# An antibody Fv at the strands and loops of a UPF0235 protein

The target is UPF0235 protein OM076_24185 from Solirubrobacterales: MTDVSVRLQPRARRDEVVGERAGAIVIRVTAPPVDGKANAALCALVARAAGVPPSRVSVVRGQTSRDKVVRVEGVDEELLKKALLSQSSN

The starting antibody Fv has these VH and VL sequences: VH: QVQLQQSGPEDVKPGASVKISCKASGYSNPDHFIVWNWVKQSPGKGLEWLAHILPTGVTHYNPSLKSRATLTVDKSSSTVYLELRSLTSEDSSVYYCARLDMDDDDEYTWYWGQGTTVTVSS VL: DIVMTQTPSSLPVSLGDQASISCRSSQSLLSKYGLNLLEWYLQKPGQSPKLLIYKVSNRASGVPDRFSGSGSGTDFTLKISRVEAEDLGIYYCFQDFRGLYTFGAGTKLELK

This is the structural model for those sequences.
């Protein structure tokens, strides 16, 4: 089980990982910041990057905040951060 | 603009604990990414990052603190605290609070307090 | 952890000189968008550090244009085109991009 701190930027032009800031991974999503749409988009992005099913990714803190903690099952922290940040390097 | 005001100087004996504070005043956009930090500067030495707290309440500490520190926030008073325990003479330093404020366009600034001198002497 | 190596440790100058300070990171600070998160601070005697440069080359508010920053990836430079008395003090580079925070050891800019 791995928890990662996320700073979410909603209403972006595309879904993307921007980088890491102060120990949080900055992630942009196109989804609006309403009623779990941004959270669902975030979890889908993280699941794809980590190579795990979406059911293994959840927001465990900050459900209604731009500042979140995302839990990923079955991936260690170093590998998860590497996977997320390699998306920003394209 | 934000101003950070820290608590006054502390003179203590080895083995004691101190709790120093840093209070923010002025306007801060509630939608910005705000991270509180503590930074140490020993006499004649450079700056050493000690700890931060994210808006979620997640904290990280420099291992050099050897689990002797606790960082807390009182959101109602916009005040962050650093408690240092089991002090030795090597903890004699100036302690700064520093606050990152970043918008959604990755524009940001750092605000710094005036510093709090902690002196540990027998 | 990222190590920030700053050179020189001391830089004696005369007023009006150009000055150049180097900072090297043990890992690249570059993102896929070409963004490097490296800051430069000046600490004058008896004062808290003050932000001079952020994002490698952007001057903070109120910082005169004689200060410029450059670099990318692992190698970064702060330049002062004409040193004034108010520029004396200790300069630190700082990163908060990869992992947690790291300062360089500092460069003391002082009169010869």
């Amino acid at each position: 089980m791995t928890d990662v701190s996320v700073r979410l930027q909603p209403r972006a032009r595309r879904d993307e990982v921007v980088g890491e800031r102060a120990g949080a991974i900055v992630i942009r999503v196109t989804a609006p910041p309403v009623d779990g749409k941004a959270n669902a988009a975030l979890c889908a992005l993280v699941a794809r990057a980590a190579g795990v099913p979406p059911s293994r990714v959840s927001v465990v803190r900050g459900q209604t905040s731009r500042d979140k903690v995302v839990r990923v099952e079955g991936v260690d922290e170093e590998l998860l951060k590497k996977a997320l940040l390699s998306q920003s390097s394209n | 603009q934000v101003q950070l005001q820290q608590s006054g100087p502390e003179d203590v004996k080895p083995g004691a604990s101190v709790k120093i504070s840093c209070k923010a005043s002025g306007y801060s956009n509630p939608d910005h990414f705000i991270v509180w930090n503590w930074v140490k500067q020993s006499p004649g030495k450079g700056l050493e990052w000690l700890a931060h707290i994210l808006p979620t309440g997640v904290t990280h500490y420099n291992p050099s603190l050897k689990s002797r520190a606790t960082l807390t926030v009182d959101k109602s008073s916009s005040t962050v605290y650093l408690e240092l325990r089991s002090l030795t003479s090597e903890d004699s330093s100036v302690y700064y609070c520093a606050r990152l404020d970043m918008d959604d366009d990755d524009e940001y600034t750092w605000y710094w307090g005036q510093g709090t001198t902690v002196t540990v002497s027998s | 952890d990222i190590v920030m190596t700053q050179t020189p440790s001391s830089l004696p100058v005369s007023l009006g000189d150009q000055a150049s300070i180097s900072c090297r990171s043990s890992q690249s600070l570059l993102s896929k968008y070409g963004l490097n998160l490296l800051e430069w601070y000046l600490q004058k005697p008896g004062q808290s550090p003050k932000l001079l440069i952020y994002k490698v080359s952007n001057r903070a508010s109120g910082v005169p244009d004689r200060f410029s920053g450059s670099g990318s990836g692992t190698d970064f430079t702060l330049k002062i085109s004409r040193v004034e008395a108010e520029d004396l003090g200790i300069y630190y580079c700082f990163q908060d991009f990869r992992g947690l925070y790291t300062f360089g050891a500092g460069t003391k800019l002082e009169l010869k």

The site spans several target strands, the turn at Ala22 and the C-terminal tail. It is rich in arginine, with Arg7, Arg21, Arg61 and Arg66 offering both charged tips and aliphatic stems. Numbering is sequential along each chain; antibody residues carry the prefix VH or VL, and all others belong to the target. Structures and binding outcomes alike are predictions drawn from modelled interfaces, not measurements.

## The loops around Arg21 and the terminal segments

Variant 1 changes VH phenylalanine 33, which lies against Arg7, Arg21, Ala22 and Ala24, to isoleucine, and VL leucine 37, against Arg21, also to isoleucine. If both substitutions are made, predicted binding is far poorer, and the starting design remains the current lead. No reliable complex emerges. Beta-branched side chains may fit badly around Arg21, though either substitution could be responsible.

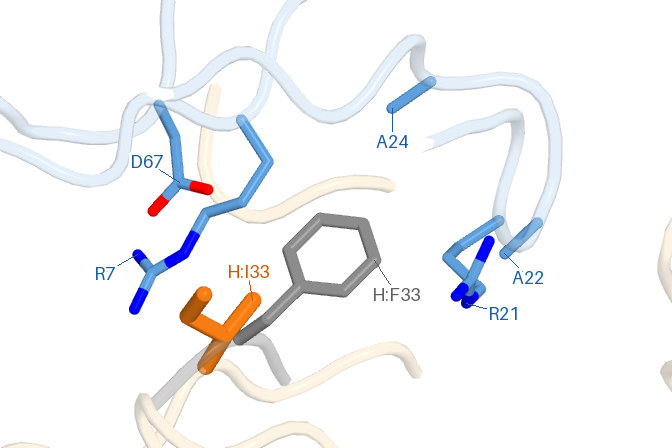
VH Phe33 to Ile, overlaid on the earlier pose near Arg7 and Arg21, with the old side chain gray, the new orange and target residues blue. Dashes in these pictures mark polar contacts in a single prediction; the text counts only contacts that most of the models share.

Variant 2 changes VH valine 58, which only grazes Ser5, Arg61 and Val69, to phenylalanine, and VL tyrosine 33, hydrogen-bonded to Glu16, to serine. The prediction is improved binding, and this becomes the current lead. VH Phe58 covers Asp3, Val4, Ser5 and Val69, while VL Ser33 meets Asn90. Nearby, VH Thr56 gains a hydrogen bond to Ser5, and VH Leu54 reaches Ala24. The ring plausibly fills space that valine leaves open, but its contribution is not isolated.

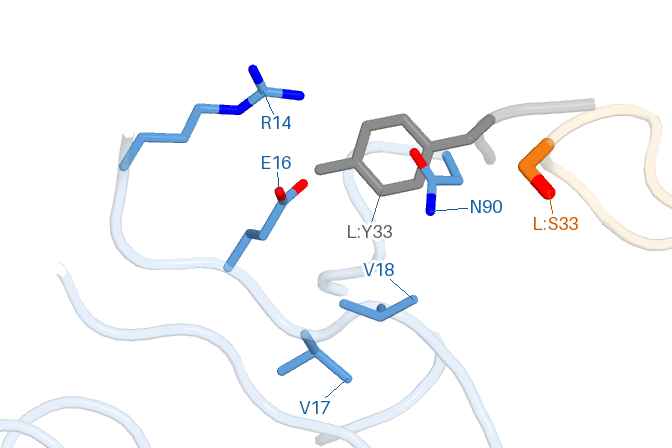
VL Tyr33 to Ser, with target Glu16 and Asn90.

Variant 3 changes VH histidine 32 to serine, VH methionine 102 to isoleucine and VL serine 33 to glycine. The old residues respectively brush Arg7, rest on Arg21 and meet Asn90. Swapped into the current lead, the three boost predicted binding and are carried forward. VH Ile102 stays on Arg21, while VH Ser32 and VL Gly33 make only marginal contact. VH Asp106 gains a salt bridge to Arg21, which may outweigh the lost hydrogen bonds to Gln9 and the lost contact between VH Leu100 and Arg21.

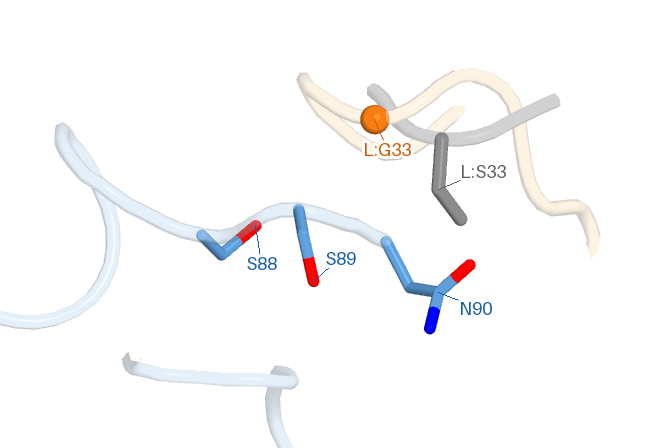
VL Ser33 to Gly, with target Ser88, Ser89 and Asn90.

## CDR-H2 and the strand surface

Variant 4 changes VH threonine 56 to arginine and VL leucine 35, beside Asn90, to phenylalanine. The threonine hydrogen-bonds to Ser5 and, through its backbone, Arg61, and sits against Asp67, Lys68 and Val69. Once these substitutions are made, the Fv is predicted to bind far more loosely, and they are dropped. Its placement becomes uncertain; a long cation may be hard to accommodate near Arg61 and Lys68.

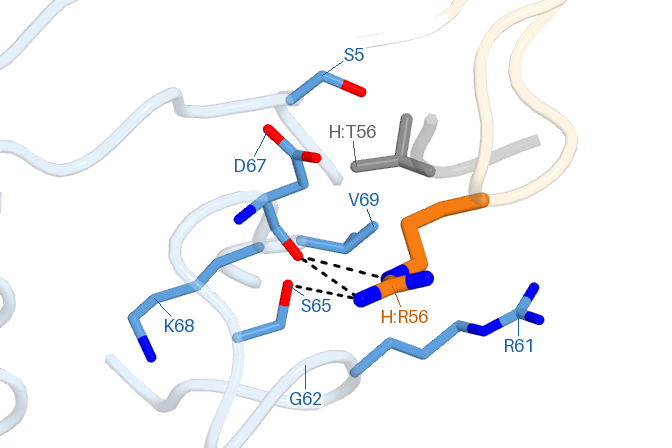
VH Thr56 to Arg, with target Ser5, Arg61 and Lys68.

Variant 5 changes VH leucine 54, against Ala24, to proline, and VH histidine 60, which has no persistent target contact, to arginine. If both are introduced, the Fv is expected to bind much worse, so the current lead stands. No dependable pose is found. Proline removes a backbone amide hydrogen and restricts the chain, which could distort CDR-H2.

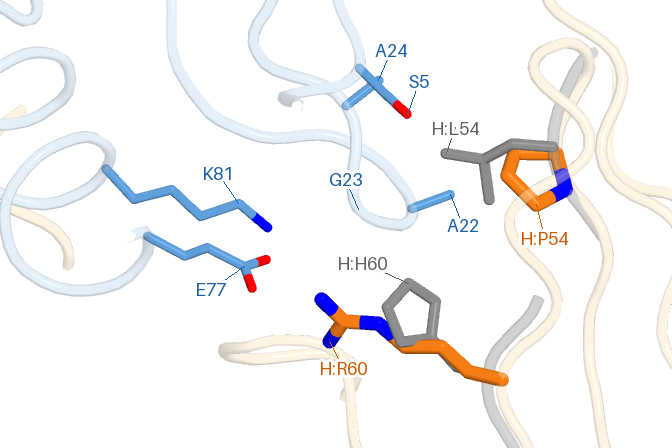
VH Leu54 to Pro and VH His60 to Arg, with target Ser5, Gly23 and Ala24.

Variant 6 changes VH threonine 56 to tyrosine, VH phenylalanine 58 to serine and VL lysine 32 to glutamine. The VH residues share contacts with Ser5 and Val69, and the lysine hydrogen-bonds to the Ser86 backbone. With these substitutions, predicted binding is far poorer, and none is kept. The complex is unresolved, perhaps because one position on the strands is overfilled while the other loses its ring.

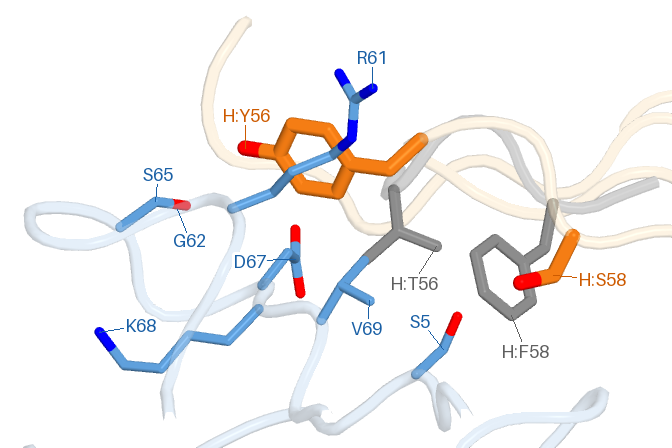
VH Thr56 to Tyr and VH Phe58 to Ser, with target Ser5, Asp67 and Val69.

## The CDR3 loops at Glu20 and Arg21

Variant 7 changes VH isoleucine 102, on Arg21, to glutamate, and VL arginine 98, on Glu20, to asparagine. The prediction is greatly weakened binding, leaving the current lead in place. VL Asn98 still touches Glu20. VH Glu102 forms a salt bridge with Arg21, but VH Asp106 loses its own, suggesting that nonpolar packing is sacrificed merely to exchange one ion pair for another.

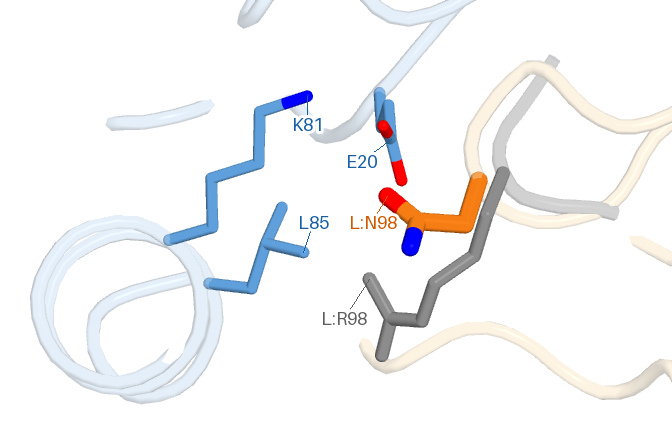
VL Arg98 to Asn, with target Glu20, Lys81 and Leu85.

Variant 8 changes VH threonine 109, which lacks a steady target partner, to aspartate, and VL arginine 98, on Glu20, to histidine. Introduced into the current lead, the pair strengthens predicted binding and is retained. VL His98 keeps the packing and adds a hydrogen bond to Glu20, so its compact ring may place a donor well. VH Asp109 also lacks a partner, and contacts do not explain any part it plays.

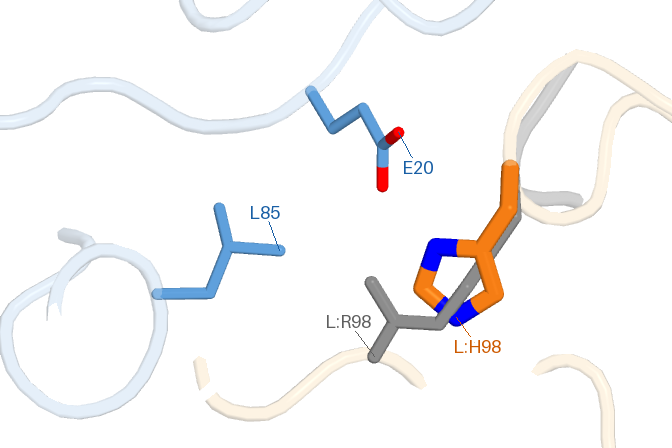
VL Arg98 to His, with target Glu20 and Leu85.

## CDR-H1 and the VL loops

Variant 9 changes VH phenylalanine 33, now against Arg7, Arg21 and Ala24, to tyrosine. It also changes VL serine 31, grazing Asn90, to glutamate, and VL valine 56, without lasting target contact, to alanine. Once all three are in place, modelled binding is far looser, and they are discarded. With no credible pose, the cause remains open.

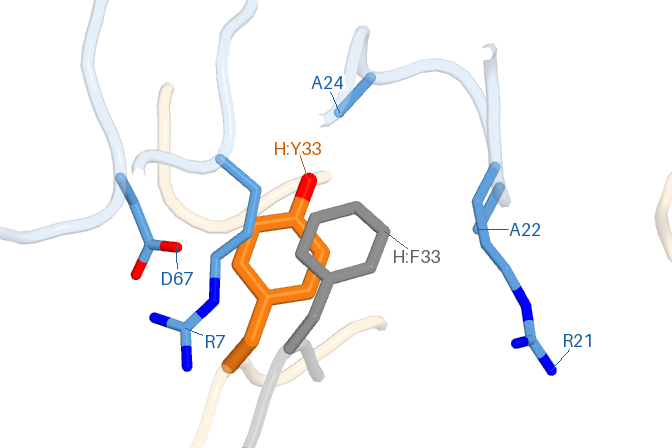
VH Phe33 to Tyr, with target Arg7, Arg21 and Ala24.

Variant 10 pairs VH phenylalanine 33 to tyrosine with VL leucine 37 to histidine; both old residues flank Arg21. If these substitutions are made, the Fv is predicted to bind much worse, and the current lead holds. VH Tyr33 keeps Arg7 and Ala24 and hydrogen-bonds to the Ala22 backbone, but leaves Arg21, which VL His37 only skims. VL contacts with Ser86 and Asn90 also disappear. The new bond apparently cannot replace nonpolar cover for Arg21.

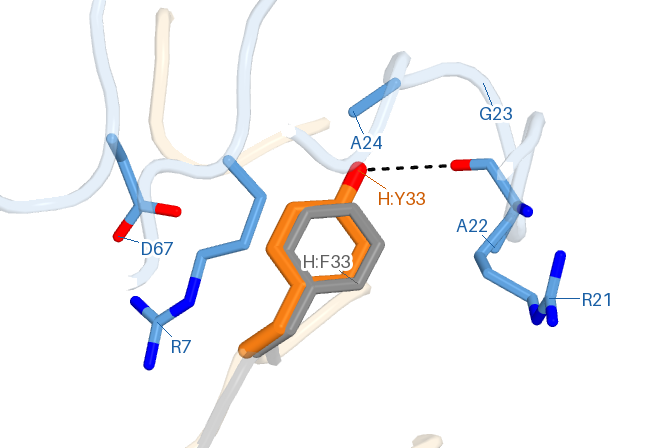
VH Phe33 to Tyr, with target Arg7, Arg21 and Ala22.

Variant 11 changes VH aspartate 31 and VH phenylalanine 33 to serine, and VL histidine 98 to tyrosine. The VH residues both contact Arg7, and the histidine bonds to Glu20. If all are made, binding is expected to be far poorer, so none is retained. No trustworthy arrangement results, and serine is probably too small to replace the phenyl ring.

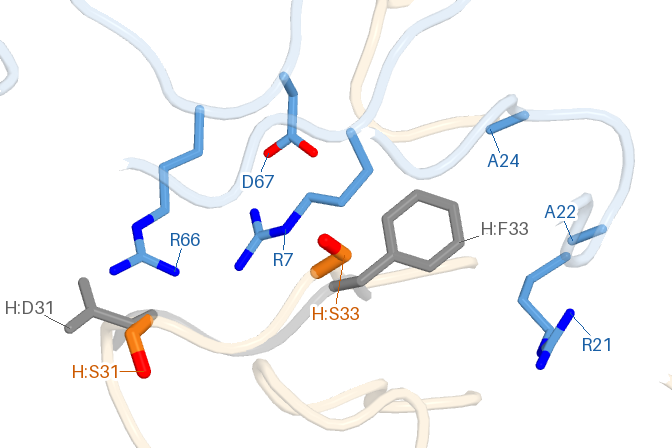
VH Asp31 and VH Phe33 to Ser, overlaid on the earlier pose near Arg7, Arg21 and Arg66.

Variant 12 combines VH phenylalanine 33 to tyrosine, VL serine 31 to glutamate and VL glycine 33 to serine. The ring contacts Arg7, Arg21 and Ala24, while both VL residues skim the tail. The computed verdict is sharply weakened binding, and the variant is set aside. Its pose is uncertain, so a cost from the ring hydroxyl cannot be separated from effects at the tail.

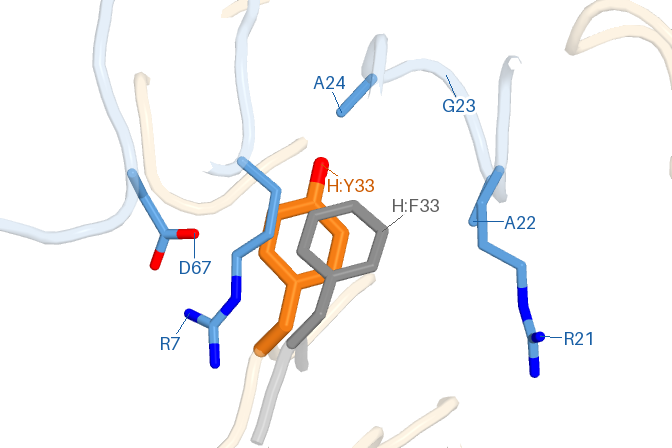
VH Phe33 to Tyr, with target Arg21, Gly23 and Ala24.

Variant 13 again changes VH phenylalanine 33, on Arg21, to tyrosine and VL glycine 33, near the tail, to serine. It adds VL asparagine 58 to threonine, at a position without steady contact. Swapped into the current lead, the set severely impairs predicted binding and is rejected. The complex is again ill-defined, this time without VL Glu31, which strengthens suspicion of the tyrosine.

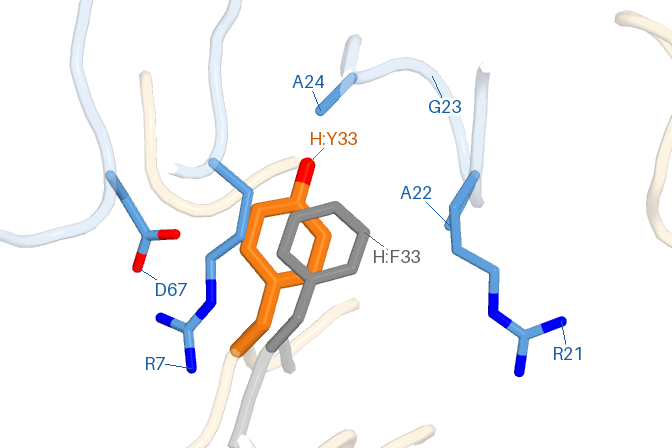
VH Phe33 to Tyr, with target Arg7, Arg21 and Asp67.

## The Ala22 turn and its surroundings

Variant 14 changes VH aspartate 31 to methionine, VH phenylalanine 58 to tryptophan and VL leucine 37 to valine. The aspartate contacts Arg7 and Arg66, the ring covers Asp3, Val4 and Val69, and the leucine meets Arg21. Once altered in this way, the Fv is expected to bind far more loosely, and the current lead stays. No convincing pose appears; lost charge, excess bulk and shortened reach are all possible causes.

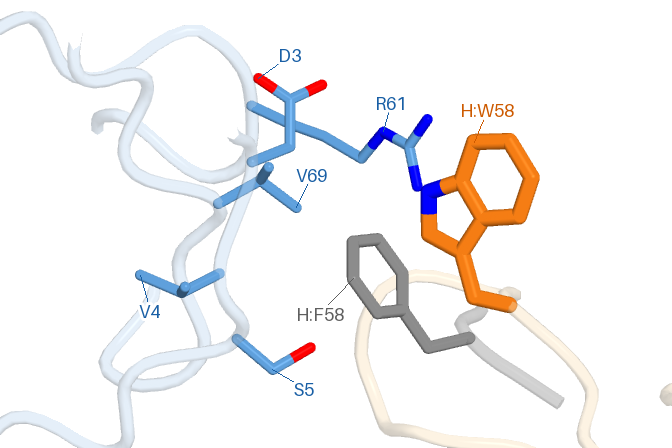
VH Phe58 to Trp, overlaid on the earlier pose near Asp3, Val4 and Val69.

Variant 15 changes VH leucine 54, on Ala24, to phenylalanine, and VL aspartate 96, hydrogen-bonded to the Ala22 backbone, to asparagine. With both, the Fv is predicted to bind much worse, and neither is kept. VH Phe54 spreads over Ser5, Gly23 and Ala24, and new hydrogen bonds reach the Gly23 and Asn90 backbones. However, VH Thr56 loses Ser5, and VL Asn96 scarcely reaches Ala22. The ring may displace the threonine, while the neutral amide may be a poorer acceptor than carboxylate.

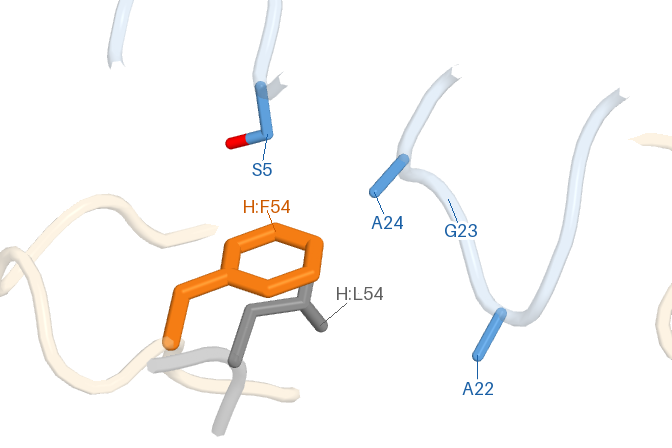
VH Leu54 to Phe, with target Ser5, Gly23 and Ala24.

Variant 16 changes VH aspartate 31 to asparagine, VL aspartate 96 to threonine and VL histidine 98 to arginine. The old residues hydrogen-bond to Arg7, Ala22 and Glu20, respectively. If these substitutions are made, predicted binding is far poorer, and the current lead is unchanged. VH Asn31 keeps its backbone bond to Arg7 but loses Arg66, and VL Arg98 forms a salt bridge with Glu20. VL Thr96 hardly meets Ala22, and VH Phe33 and VH Ile102 both leave Arg21, suggesting a loosened hold on the whole turn.

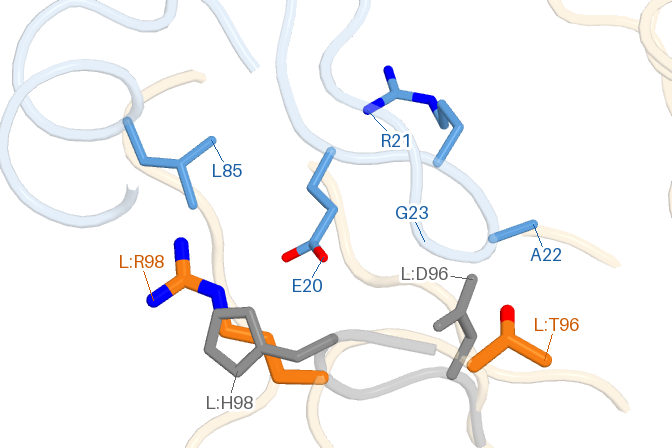
VL His98 to Arg and VL Asp96 to Thr, with target Glu20, Arg21 and Ala22.

## CDR-L1, the tail and Arg21

Variant 17 changes VH phenylalanine 33, against Arg7, Arg21 and Ala24, to tyrosine, and VL serine 31, brushing Asn90, to glutamate. The prediction is much weaker binding, and the pair is dropped. No reliable complex forms, so the additional substitutions in variants 9 and 12 are not needed for such a loss.

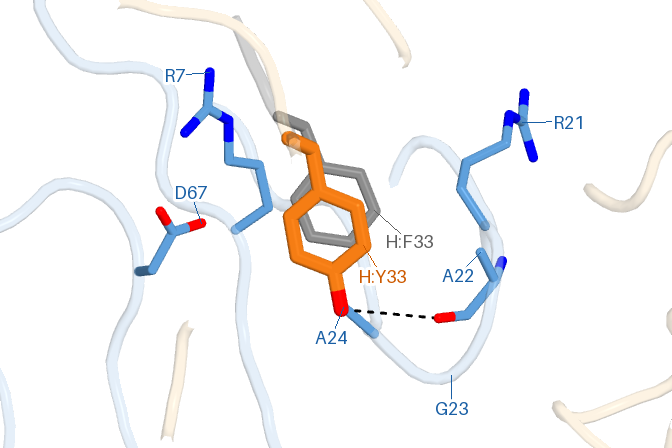
VH Phe33 to Tyr, with target Arg7, Ala22 and Ala24.

Variant 18 changes VH tyrosine 108, which lightly touches Arg21, to tryptophan, and VL lysine 32, against Leu85 and Ser86, to arginine. Placed in the current lead, these greatly impair predicted binding and are not retained. The pose is undetermined, although both replacements are bulkier and might crowd the interface.

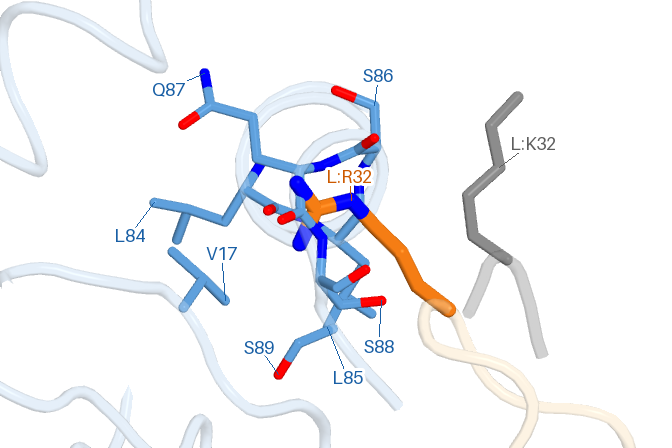
VL Lys32 to Arg, overlaid on the earlier pose near Leu85 and Ser86.

## The interface as a whole

The best design is variant 8, predicted to bind far better than the start, with a confidently modelled interface. It carries VH Ser32, VH Phe58, VH Ile102, VH Asp109, VL Gly33 and VL His98.

Its sequences are: VH: QVQLQQSGPEDVKPGASVKISCKASGYSNPDSFIVWNWVKQSPGKGLEWLAHILPTGFTHYNPSLKSRATLTVDKSSSTVYLELRSLTSEDSSVYYCARLDIDDDDEYDWYWGQGTTVTVSS VL: DIVMTQTPSSLPVSLGDQASISCRSSQSLLSKGGLNLLEWYLQKPGQSPKLLIYKVSNRASGVPDRFSGSGSGTDFTLKISRVEAEDLGIYYCFQDFHGLYTFGAGTKLELK

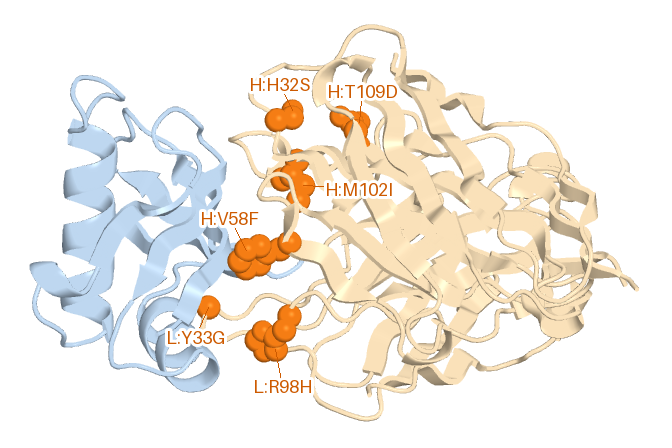
The final complex, with the target pale blue, the Fv pale orange and side chains that differ from the start as orange spheres.

Because substitutions always come in groups, the preferences of individual positions are inferences. The predictions favor nonpolar cover for Arg21 from VH Phe33, VH Ile102 and VL Leu37, with VH Asp106 pairing with its charge and VH Asp104 with Arg66. On the strands, they favor a small hydrogen-bonding side chain at VH 56 and a phenyl ring at VH 58. Around the turn, they favor leucine at VH 54, a carboxylate at VL 96 for the Ala22 backbone, and histidine at VL 98 for Glu20. A small residue suffices at VL 33.

The predictions disfavor variants that replace VH Phe33, even with tyrosine, enlarge VH Thr56, remove VL Asp96 or make the packing around Arg21 polar. They favor new hydrogen bonds and salt bridges where this central packing survives.